# Reading a minibinder interface on peptidyl-tRNA hydrolase

The target is peptidyl-tRNA hydrolase from Asticcacaulis, possibly one domain of it.

Target sequence: MYAVFSPAAVKGMKGNRGKLAAQAGHAYLHAWWDAHARHPELAAAYRKGPRAFKIALMPKDEDGADEAWFDRLLEAYRDRTGVTKVIDAGFTVFEGPTLTCIGIGPISPDDREEVLAGLRPLI

Starting minibinder, the first parent sequence: GEFDEDDVEEIFDILQFALEMAFADDDDIEIDIDVSLDPNGKINFNLTVTDSGGTKTMSASFSAGNKEEADQFFNSLAAFFDDFFFENQ

Here is the predicted structure of the unmutated complex.
């Protein structure tokens, strides 16, 4: 499963690893439940593999990622697995609800190579 | 699909990953996590974190597949981490 982070949101979290971890967990759990509901055999195969891998990614600077970019990425996987948006409620006094990451559930190895292979590891 | 022991194991693995990401070899930190599914479909979560300054505990529950309750759970988890990493800042 994958969590793909907004660079702006990562910068806004100012290196708070706990917030990053909670957003990643949020993305994985909702993407898992969405995959479990809409692609149950794919979810089952993921659990039966030797290890259920979890991967955190971020777009490169040249990708110019904005909300529309994340929407396109989510739509690219919507019919292949579970997907979710993670929205922070904006606990800071100056910002409202903010997209922090998207979750992409269990996928076939063949489906992930074109889009996700171009992204960088978050850590 | 129906939620079962595989869902509990996945939730445990997700939470374990998040905790390892949060505490990435920084300190001599001891973590104890307990995740279970009760007969009513509630996920029960207990987290204990121990460092040189003492022990902090979090307990929560949410229904399997209930996105709103899971959102509240992760907000509580984020607040727990804020207290742990940014206490008195």
């Amino acid at each position: 499963m994958y969590a793909v982070f907004s660079p702006a949101a990562v910068k806004g979290m100012k290196g708070n690893r706990g917030k990053l971890a909670a957003q990643a967990g949020h993305a994985y759990l909702h993407a898992w439940w969405d995959a479990h509901a809409r692609h149950p055999e794919l979810a089952a195969a993921y659990r039966k593999g030797p290890r259920a891998f979890k991967i955190a990614l971020m777009p490169k600077d040249e990708d110019g990622a904005d909300e529309a970019w994340f929407d396109r990425l989510l739509e690219a996987y919507r019919d292949r697995t579970g997907v979710t948006k993670v929205i922070d409620a904006g606990f800071t006094v100056f910002e409202g609800p903010t997209l922090t990451c998207i979750g992409i559930g269990p996928i076939s190895p063949d489906d992930r190579e074109e889009v996700l292979a171009g992204l960088r590891p978050l850590i | 699909g129906e939620f079962d022991e595989d869902d509990v194991e996945e939730i445990f693995d997700i939470l374990q990953f998040a905790l390892e990401m949060a505490f990435a070899d920084d300190d001599d930190i001891e973590i104890d996590i307990d995740v279970s599914l009760d007969p009513n479909g509630k996920i029960n979560f207990n987290l204990t974190v121990t460092d040189s300054g003492g022990t902090k505990t979090m307990s929560a529950s949410f229904s399997a597949g209930n996105k709103e309750e899971a959102d509240q759970f992760f907000n509580s988890l984020a607040a727990f981490f804020d207290d742990f990493f940014f206490e008195n800042q």

Every structure and every outcome here is computed, not measured in a laboratory.

## The end of helix 1 and the loop near Trp33

Would the A22L mutant bind the hydrolase better or worse than the parent sequence?

Prediction: neither; the two come out about the same, and the parent sequence stays as it is. Residue 22 sits near the end of the binder's helix 1, where the backbone of Ala22 hydrogen-bonds to the target's Arg17. Leu22 keeps that bond and adds packing against the target's Leu20 and Ala21. Meanwhile the binder's neighboring Met21 loses its own packing on those same two residues. A likely reading is that the larger greasy side chain replaces contact that was already there.

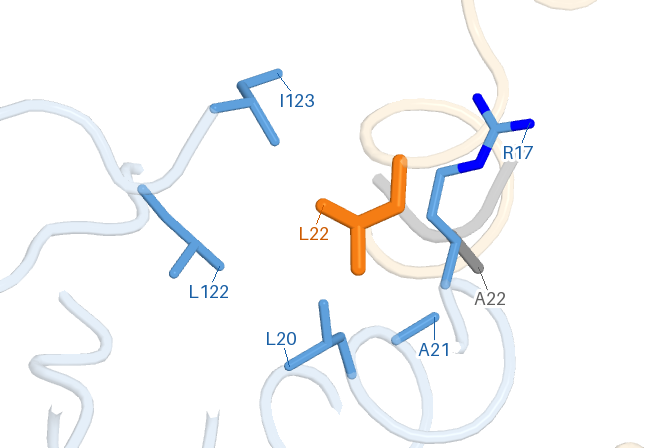
A22L with the old binder laid onto the new pose: old side chain gray, new one orange, and the target's Arg17, Leu20, Ala21, Leu122 and Ile123 blue. Each close-up shows one of several predicted models, with close polar atoms joined by dashes; the text follows the consensus of the predictions, so the two can differ.

Is it correct to say that the A64G mutant outperforms the parent sequence in binding the target?

Prediction: incorrect; it underperforms, and Ala64 is kept. This residue lies in a binder loop at the fringe of the interface, with only a marginal touch on the target's Trp33. Gly64 has the same faint touch. Elsewhere, the binder's Asp7 picks up a hydrogen bond to the target's His36, which would not suggest a loss. The contacts don't explain this result.

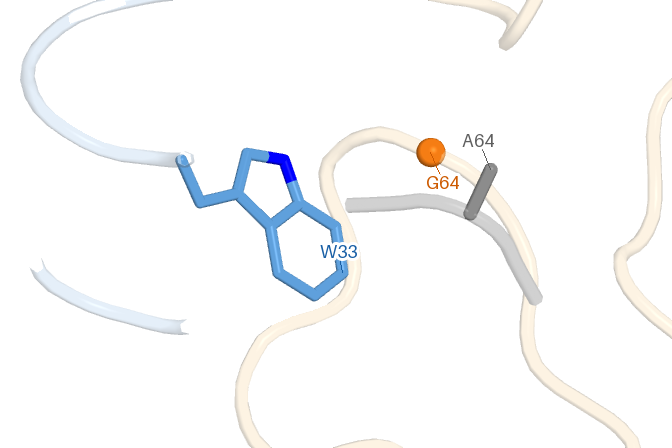
Close-up of A64G beside the target's Trp33.

## From the Arg47 patch along helix 1 to Lys19

Before E10H goes on the order sheet: does it hurt binding to the target?

Prediction: yes, binding suffers, so Glu10 stays. In the parent sequence, this helix 1 residue packs on the target's Trp32 and Arg47 and forms salt bridges with both Arg47 and Lys54. His10 still packs on Trp32 and Arg47, and also reaches Tyr46, but both of its salt bridges are gone. Histidine is mostly neutral at ordinary pH, so the probable cost is a lost negative charge facing two positive residues.

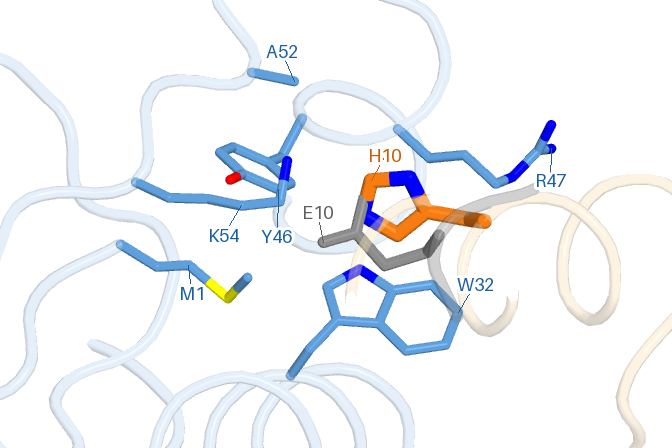
Close-up of E10H with the target's Met1, Trp32, Tyr46, Arg47, Ala52 and Lys54.

Would the A78D mutant bind the target better or worse than the parent sequence?

Prediction: better than the parent sequence, so A78D is carried forward. Residue 78 is on the binder's helix 2. As alanine it has little more than a glancing contact with the target's Ala22. Asp78 packs on the target's Lys19 and forms a salt bridge with it. The binder's Asp82 loses a hydrogen bond to the target's Asn16, but the balance is still favorable. The gain probably comes from placing a negative charge beside a positive one.

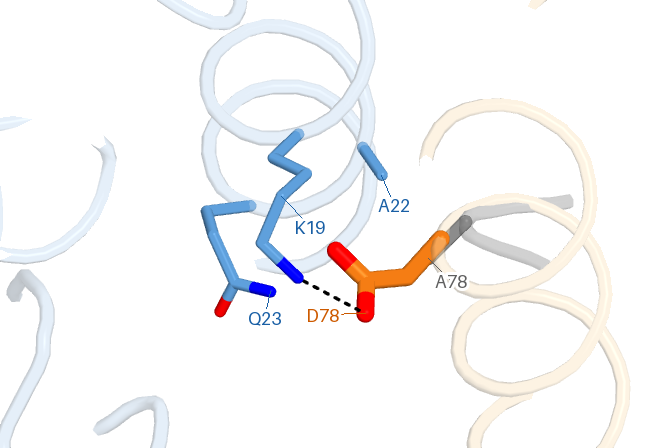
Close-up of A78D with the target's Lys19, Ala22 and Gln23.

With A78D now in the parent sequence, is it correct to say that the F17K mutant outperforms it in binding the target?

Prediction: correct; it outperforms the parent sequence, and F17K joins A78D. Phe17, on helix 1, packs on the target's Tyr28 and Lys54. Lys17 gives up Tyr28 but still packs on Lys54, and its side chain hydrogen-bonds to the backbone of the target's Arg51. It also puts one positive charge near another, at Lys54, which should count against it. The new polar contact may outweigh that penalty.

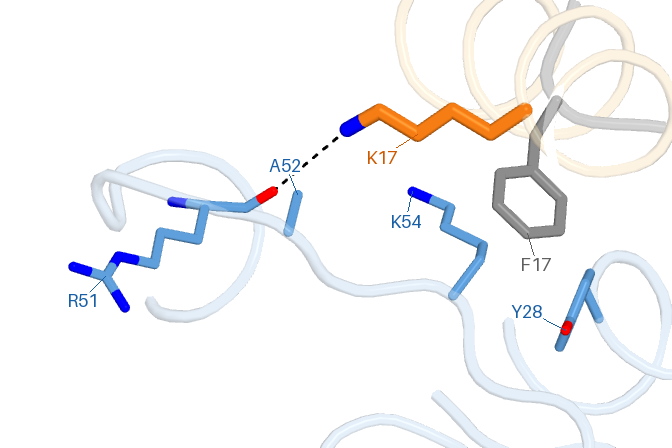
Close-up of F17K with the target's Tyr28, Arg51, Ala52 and Lys54.

Before D78G goes on the order sheet: does it hurt binding to the target?

Prediction: yes, binding suffers, and Asp78 stays. In the current parent sequence, Asp78 packs on the target's Lys19, forms a salt bridge with it and hydrogen-bonds to Gln23, despite sitting near the like-charged Asp88. Gly78 has no side chain to do any of this and only grazes Lys19 and Ala22. The natural inference is that losing the acid's charge and polar contacts costs more than relief from Asp88 returns.

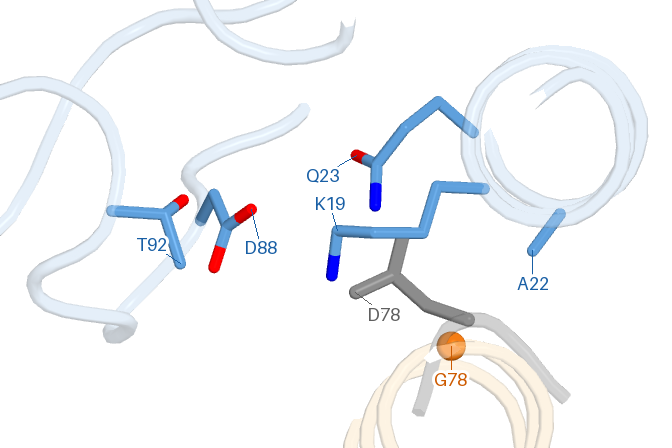
Close-up of D78G with the target's Lys19, Ala22, Gln23, Asp88 and Thr92.

## The Arg47 and Trp32 corner

Would the E9G mutant bind the target better or worse than the parent sequence?

Prediction: worse than the parent sequence, which keeps Glu9. This residue lies near the start of helix 1 and has one main job, a salt bridge with the target's Arg47. Gly9 leaves only a trace of contact there. Two helix 1 contacts further along also vanish: the binder's Asp13 no longer bridges to Lys54, and Lys17 no longer bonds to the backbone of Arg51. The missing negative charge opposite Arg47 is the simplest explanation.

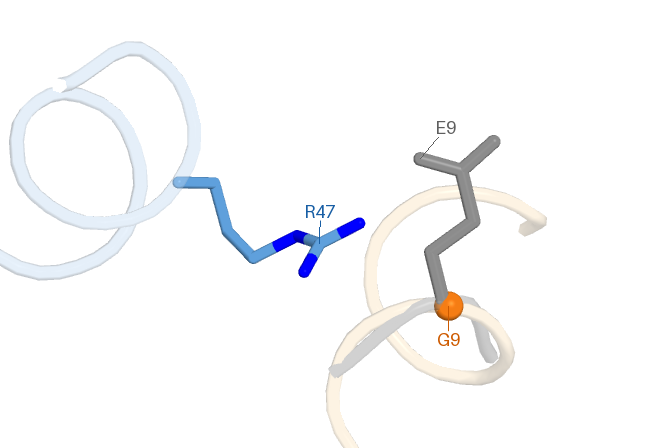
Close-up of E9G beside the target's Arg47.

Is it correct to say that the D7S mutant outperforms the parent sequence in binding the target?

Prediction: incorrect; it underperforms, and Asp7 remains. At the start of helix 1, Asp7 hydrogen-bonds to the target's Trp32. Ser7 makes that same bond, so the local contact alone cannot account for the drop. What serine lacks is aspartate's negative charge, which may matter on a face that includes the target's Arg47 and Lys54. The binder's Asp13 also loses its salt bridge with Lys54 in this model.

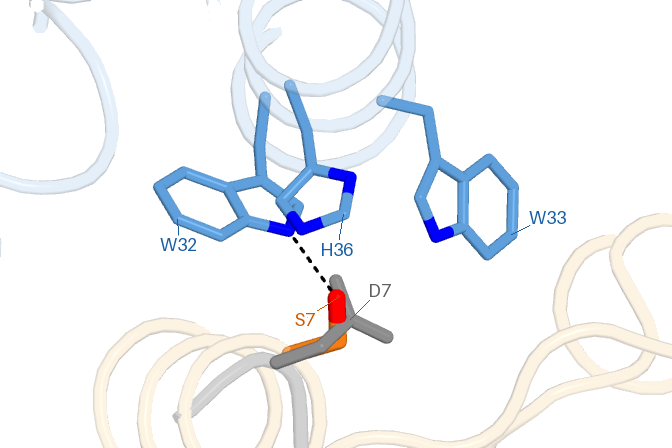
Close-up of D7S with the target's Trp32, Trp33 and His36.

Before D7V goes on the order sheet: does it hurt binding to the target?

Prediction: yes, binding suffers, and Asp7 is retained again. Val7 trades the hydrogen bond to the target's Trp32 for packing on His36. The binder's Ile14 gains packing on the target's Lys54, while Lys17 loses its bond to the backbone of Arg51. Valine has neither charge nor a polar group in its side chain, so the swap probably removes what makes aspartate useful here. Serine's result fits this reading, since it restores only the polarity.

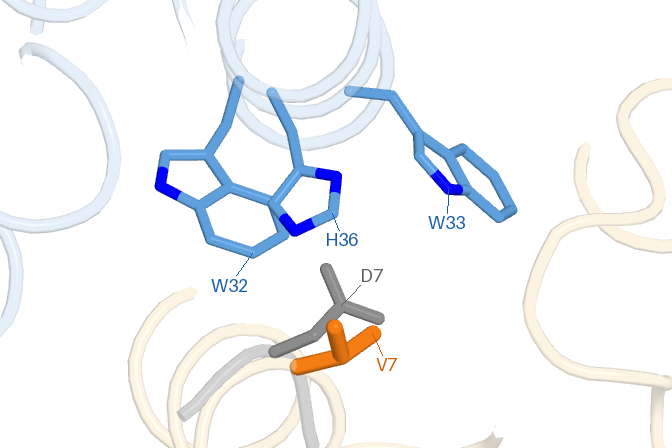
Close-up of D7V with the target's Trp32, Trp33 and His36.

Would the E10D mutant bind the target better or worse than the parent sequence?

Prediction: far worse than the parent sequence, so Glu10 holds its place. Asp10 keeps the negative charge, the packing on the target's Trp32 and Arg47, and the salt bridge with Arg47. The salt bridge with Lys54 is lost. Aspartate is one carbon shorter than glutamate, so reduced reach is a plausible cause. Nearby, the binder's Glu9 also loses its salt bridge with Arg47, although Asp7 gains one. The size of the drop is more than these contacts clearly explain.

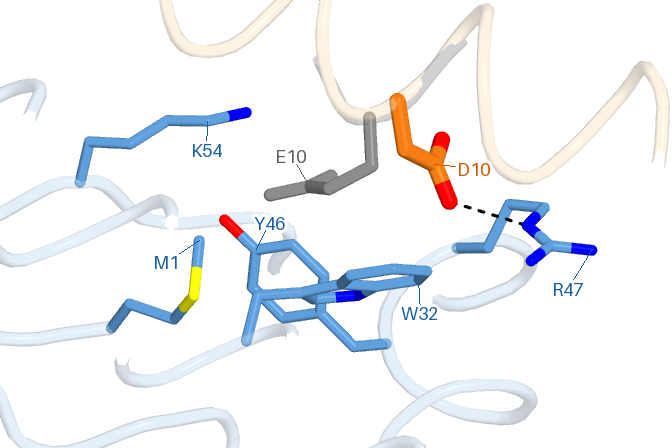
Close-up of E10D with the target's Met1, Trp32, Tyr46, Arg47 and Lys54.

## Lys54, Trp33 and the Arg17 end

Is it correct to say that the K17L mutant outperforms the parent sequence in binding the target?

Prediction: incorrect; it underperforms, and Lys17 stays. Leu17 packs on the target's Tyr28 and Lys54, the same pair that the original Phe17 touched. It also removes the like charge near Lys54, yet it loses the hydrogen bond to the backbone of Arg51. Both greasy residues tried here rank below lysine, which suggests that the polar contact is worth more than extra packing on Tyr28.

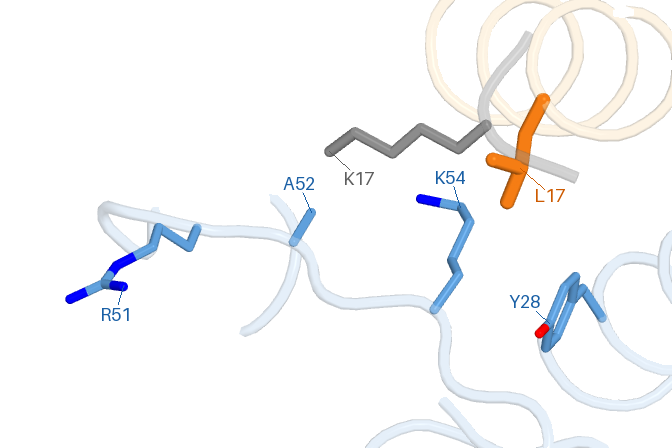
Close-up of K17L with the target's Tyr28, Arg51, Ala52 and Lys54.

Before A70F goes on the order sheet: does it hurt binding to the target?

Prediction: yes, binding suffers, and by a large margin; Ala70 is kept. On helix 2, Ala70 packs neatly on the target's Trp33. Phe70 touches more of the target, packing on Leu29 and His30 as well as Trp33. More contact does not mean a better prediction here. Phenylalanine is much bulkier than alanine, and it may crowd a close-fitting spot. In the same model, the binder's Lys17 loses its bond to the backbone of the target's Arg51.

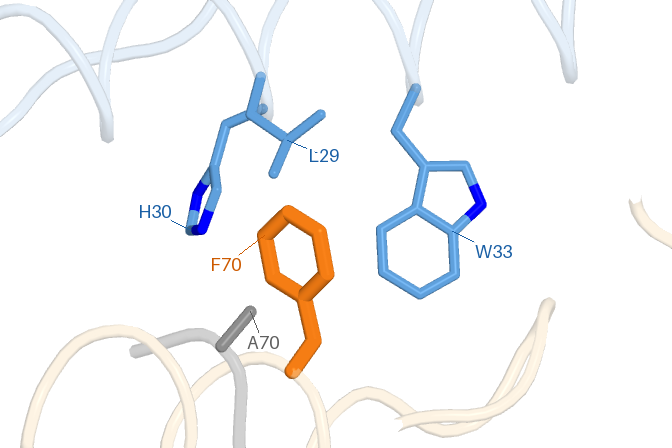
Close-up of A70F with the target's Leu29, His30 and Trp33.

Would the K17P mutant bind the target better or worse than the parent sequence?

Prediction: far worse than the parent sequence, and Lys17 survives another challenge. Pro17 has no lasting contact with the target: the packing on Lys54 and the bond to the backbone of Arg51 both go. The binder's Asp13 loses its salt bridge with Lys54 too. Proline commonly disrupts helices, and this position lies within helix 1, so damage to the helix probably adds to the loss of lysine's own contacts.

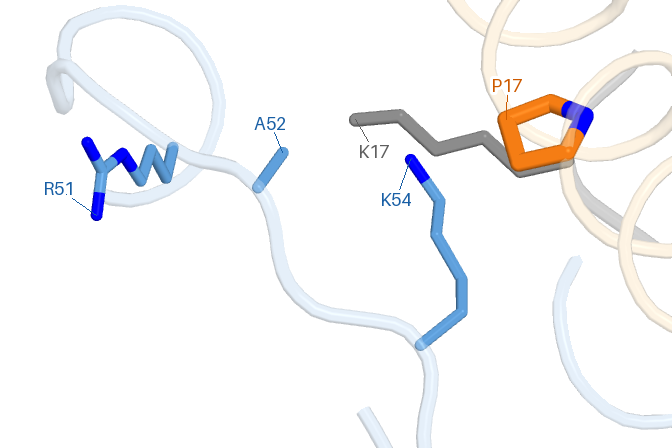
Close-up of K17P with the target's Arg51, Ala52 and Lys54.

Is it correct to say that the E10R mutant outperforms the parent sequence in binding the target?

Prediction: incorrect; it falls far short, and Glu10 stays. Arg10 finds new partners, packing on the target's Trp32 and Tyr46 and hydrogen-bonding through its side chain to the backbone of Ala44 and Tyr46. It loses both salt bridges, with Arg47 and Lys54. Reversing the charge in front of two positive target residues is the likely problem, and the new hydrogen bonds do not make up for it.

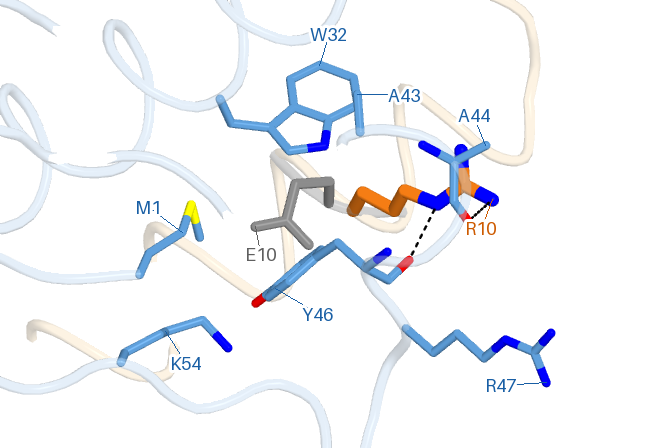
Close-up of E10R with the target's Met1, Trp32, Ala43, Ala44, Tyr46, Arg47 and Lys54.

Before D13V goes on the order sheet: does it hurt binding to the target?

Prediction: yes, binding suffers badly, and Asp13 is kept. Asp13, in the middle of helix 1, forms salt bridges with the target's Arg47 and Lys54. Val13 barely meets Lys54 and bridges to neither. The binder's Glu9 and Glu10 lose their salt bridges with Arg47 as well, even as Phe3 and Asp7 gain packing on Trp32. An uncharged side chain cannot replace the acid, which is the probable root of the loss.

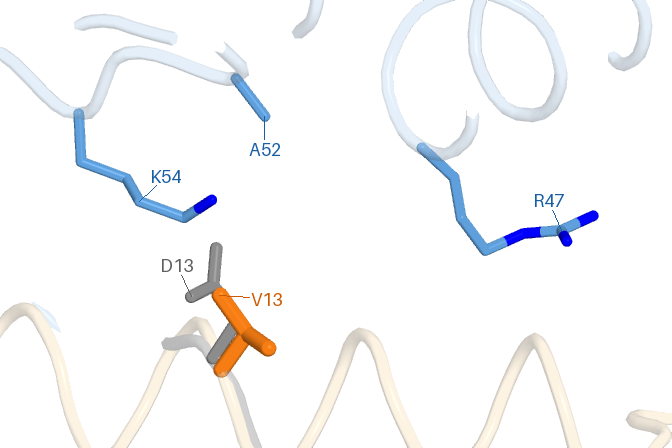
Close-up of D13V with the target's Arg47, Ala52 and Lys54.

Would the A22L mutant, now made in the parent sequence carrying A78D and F17K, bind the target better or worse than that parent?

Prediction: better than the parent sequence, so A22L is carried forward this time. Ala22 packs on the target's Arg17. Leu22 does too, while adding packing on Ala21 and a backbone hydrogen bond to Arg17. Some contacts disappear, including the binder's Asp13 salt bridge with Lys54. When the same swap was made in the starting sequence, Met21 lost its packing on Leu20 and Ala21; here it does not, so leucine's contact may be a truer addition.

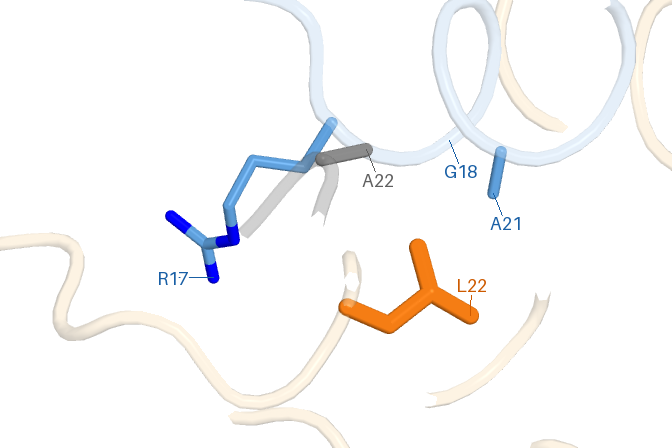
A22L with the old binder laid onto the new pose, beside the target's Arg17, Gly18 and Ala21.

## The design as a whole

The overall best is the last parent sequence, which carries A78D, F17K and A22L. It is predicted to bind far better than the starting design.

Final design: GEFDEDDVEEIFDILQKALEMLFADDDDIEIDIDVSLDPNGKINFNLTVTDSGGTKTMSASFSAGNKEEADQFFNSLDAFFDDFFFENQ

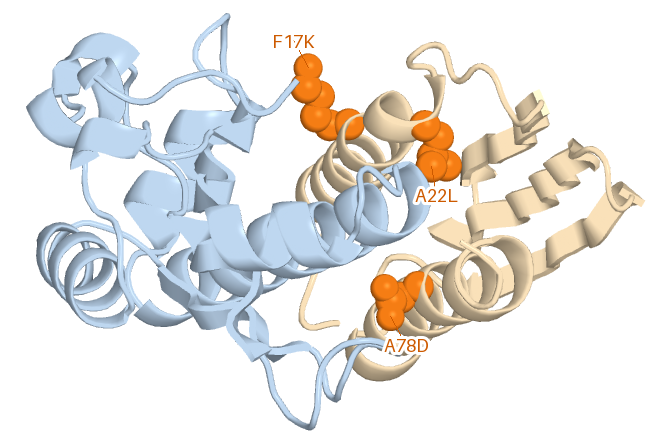
The whole final complex, with the target pale blue, the binder pale orange and the side chains that differ from the start as orange spheres.

## What this target wants from a binder

The predictions favor an acidic stretch along helix 1, facing the target's Arg47 and Lys54. Position 10 wants glutamate: histidine, aspartate and arginine all rank lower, so both negative charge and length seem to matter. Glu9 and Asp13 are also best left acidic, though each was tested with only one replacement. Asp7 outranks both serine and valine, and since serine keeps the hydrogen bond to Trp32, that bond is not the whole story.

Further along helix 1, position 17 favors lysine over phenylalanine, leucine and proline. A long side chain that can reach the backbone of the target's Arg51 appears useful, even with Lys54 close by. In the final model, however, Lys17 is seen only packing on Lys54, so the value of that hydrogen bond remains uncertain. Position 22 accepts a medium-sized greasy residue next to the target's Arg17 and Ala21, but the benefit depends on the rest of the sequence: leucine is neutral in the starting design and helpful in the later one.

On helix 2, position 78 wants an acid opposite the target's Lys19, and both alanine and glycine do worse. Position 70 wants something small against Trp33. Position 64, in the loop, favors alanine over glycine for reasons the contacts don't show.

What to avoid follows from these comparisons: removing or reversing negative charge near Arg47 and Lys54, putting proline within helix 1, and forcing a large aromatic residue into the small space at position 70. Counting contacts is not enough, because some swaps that gain them are still predicted to bind worse.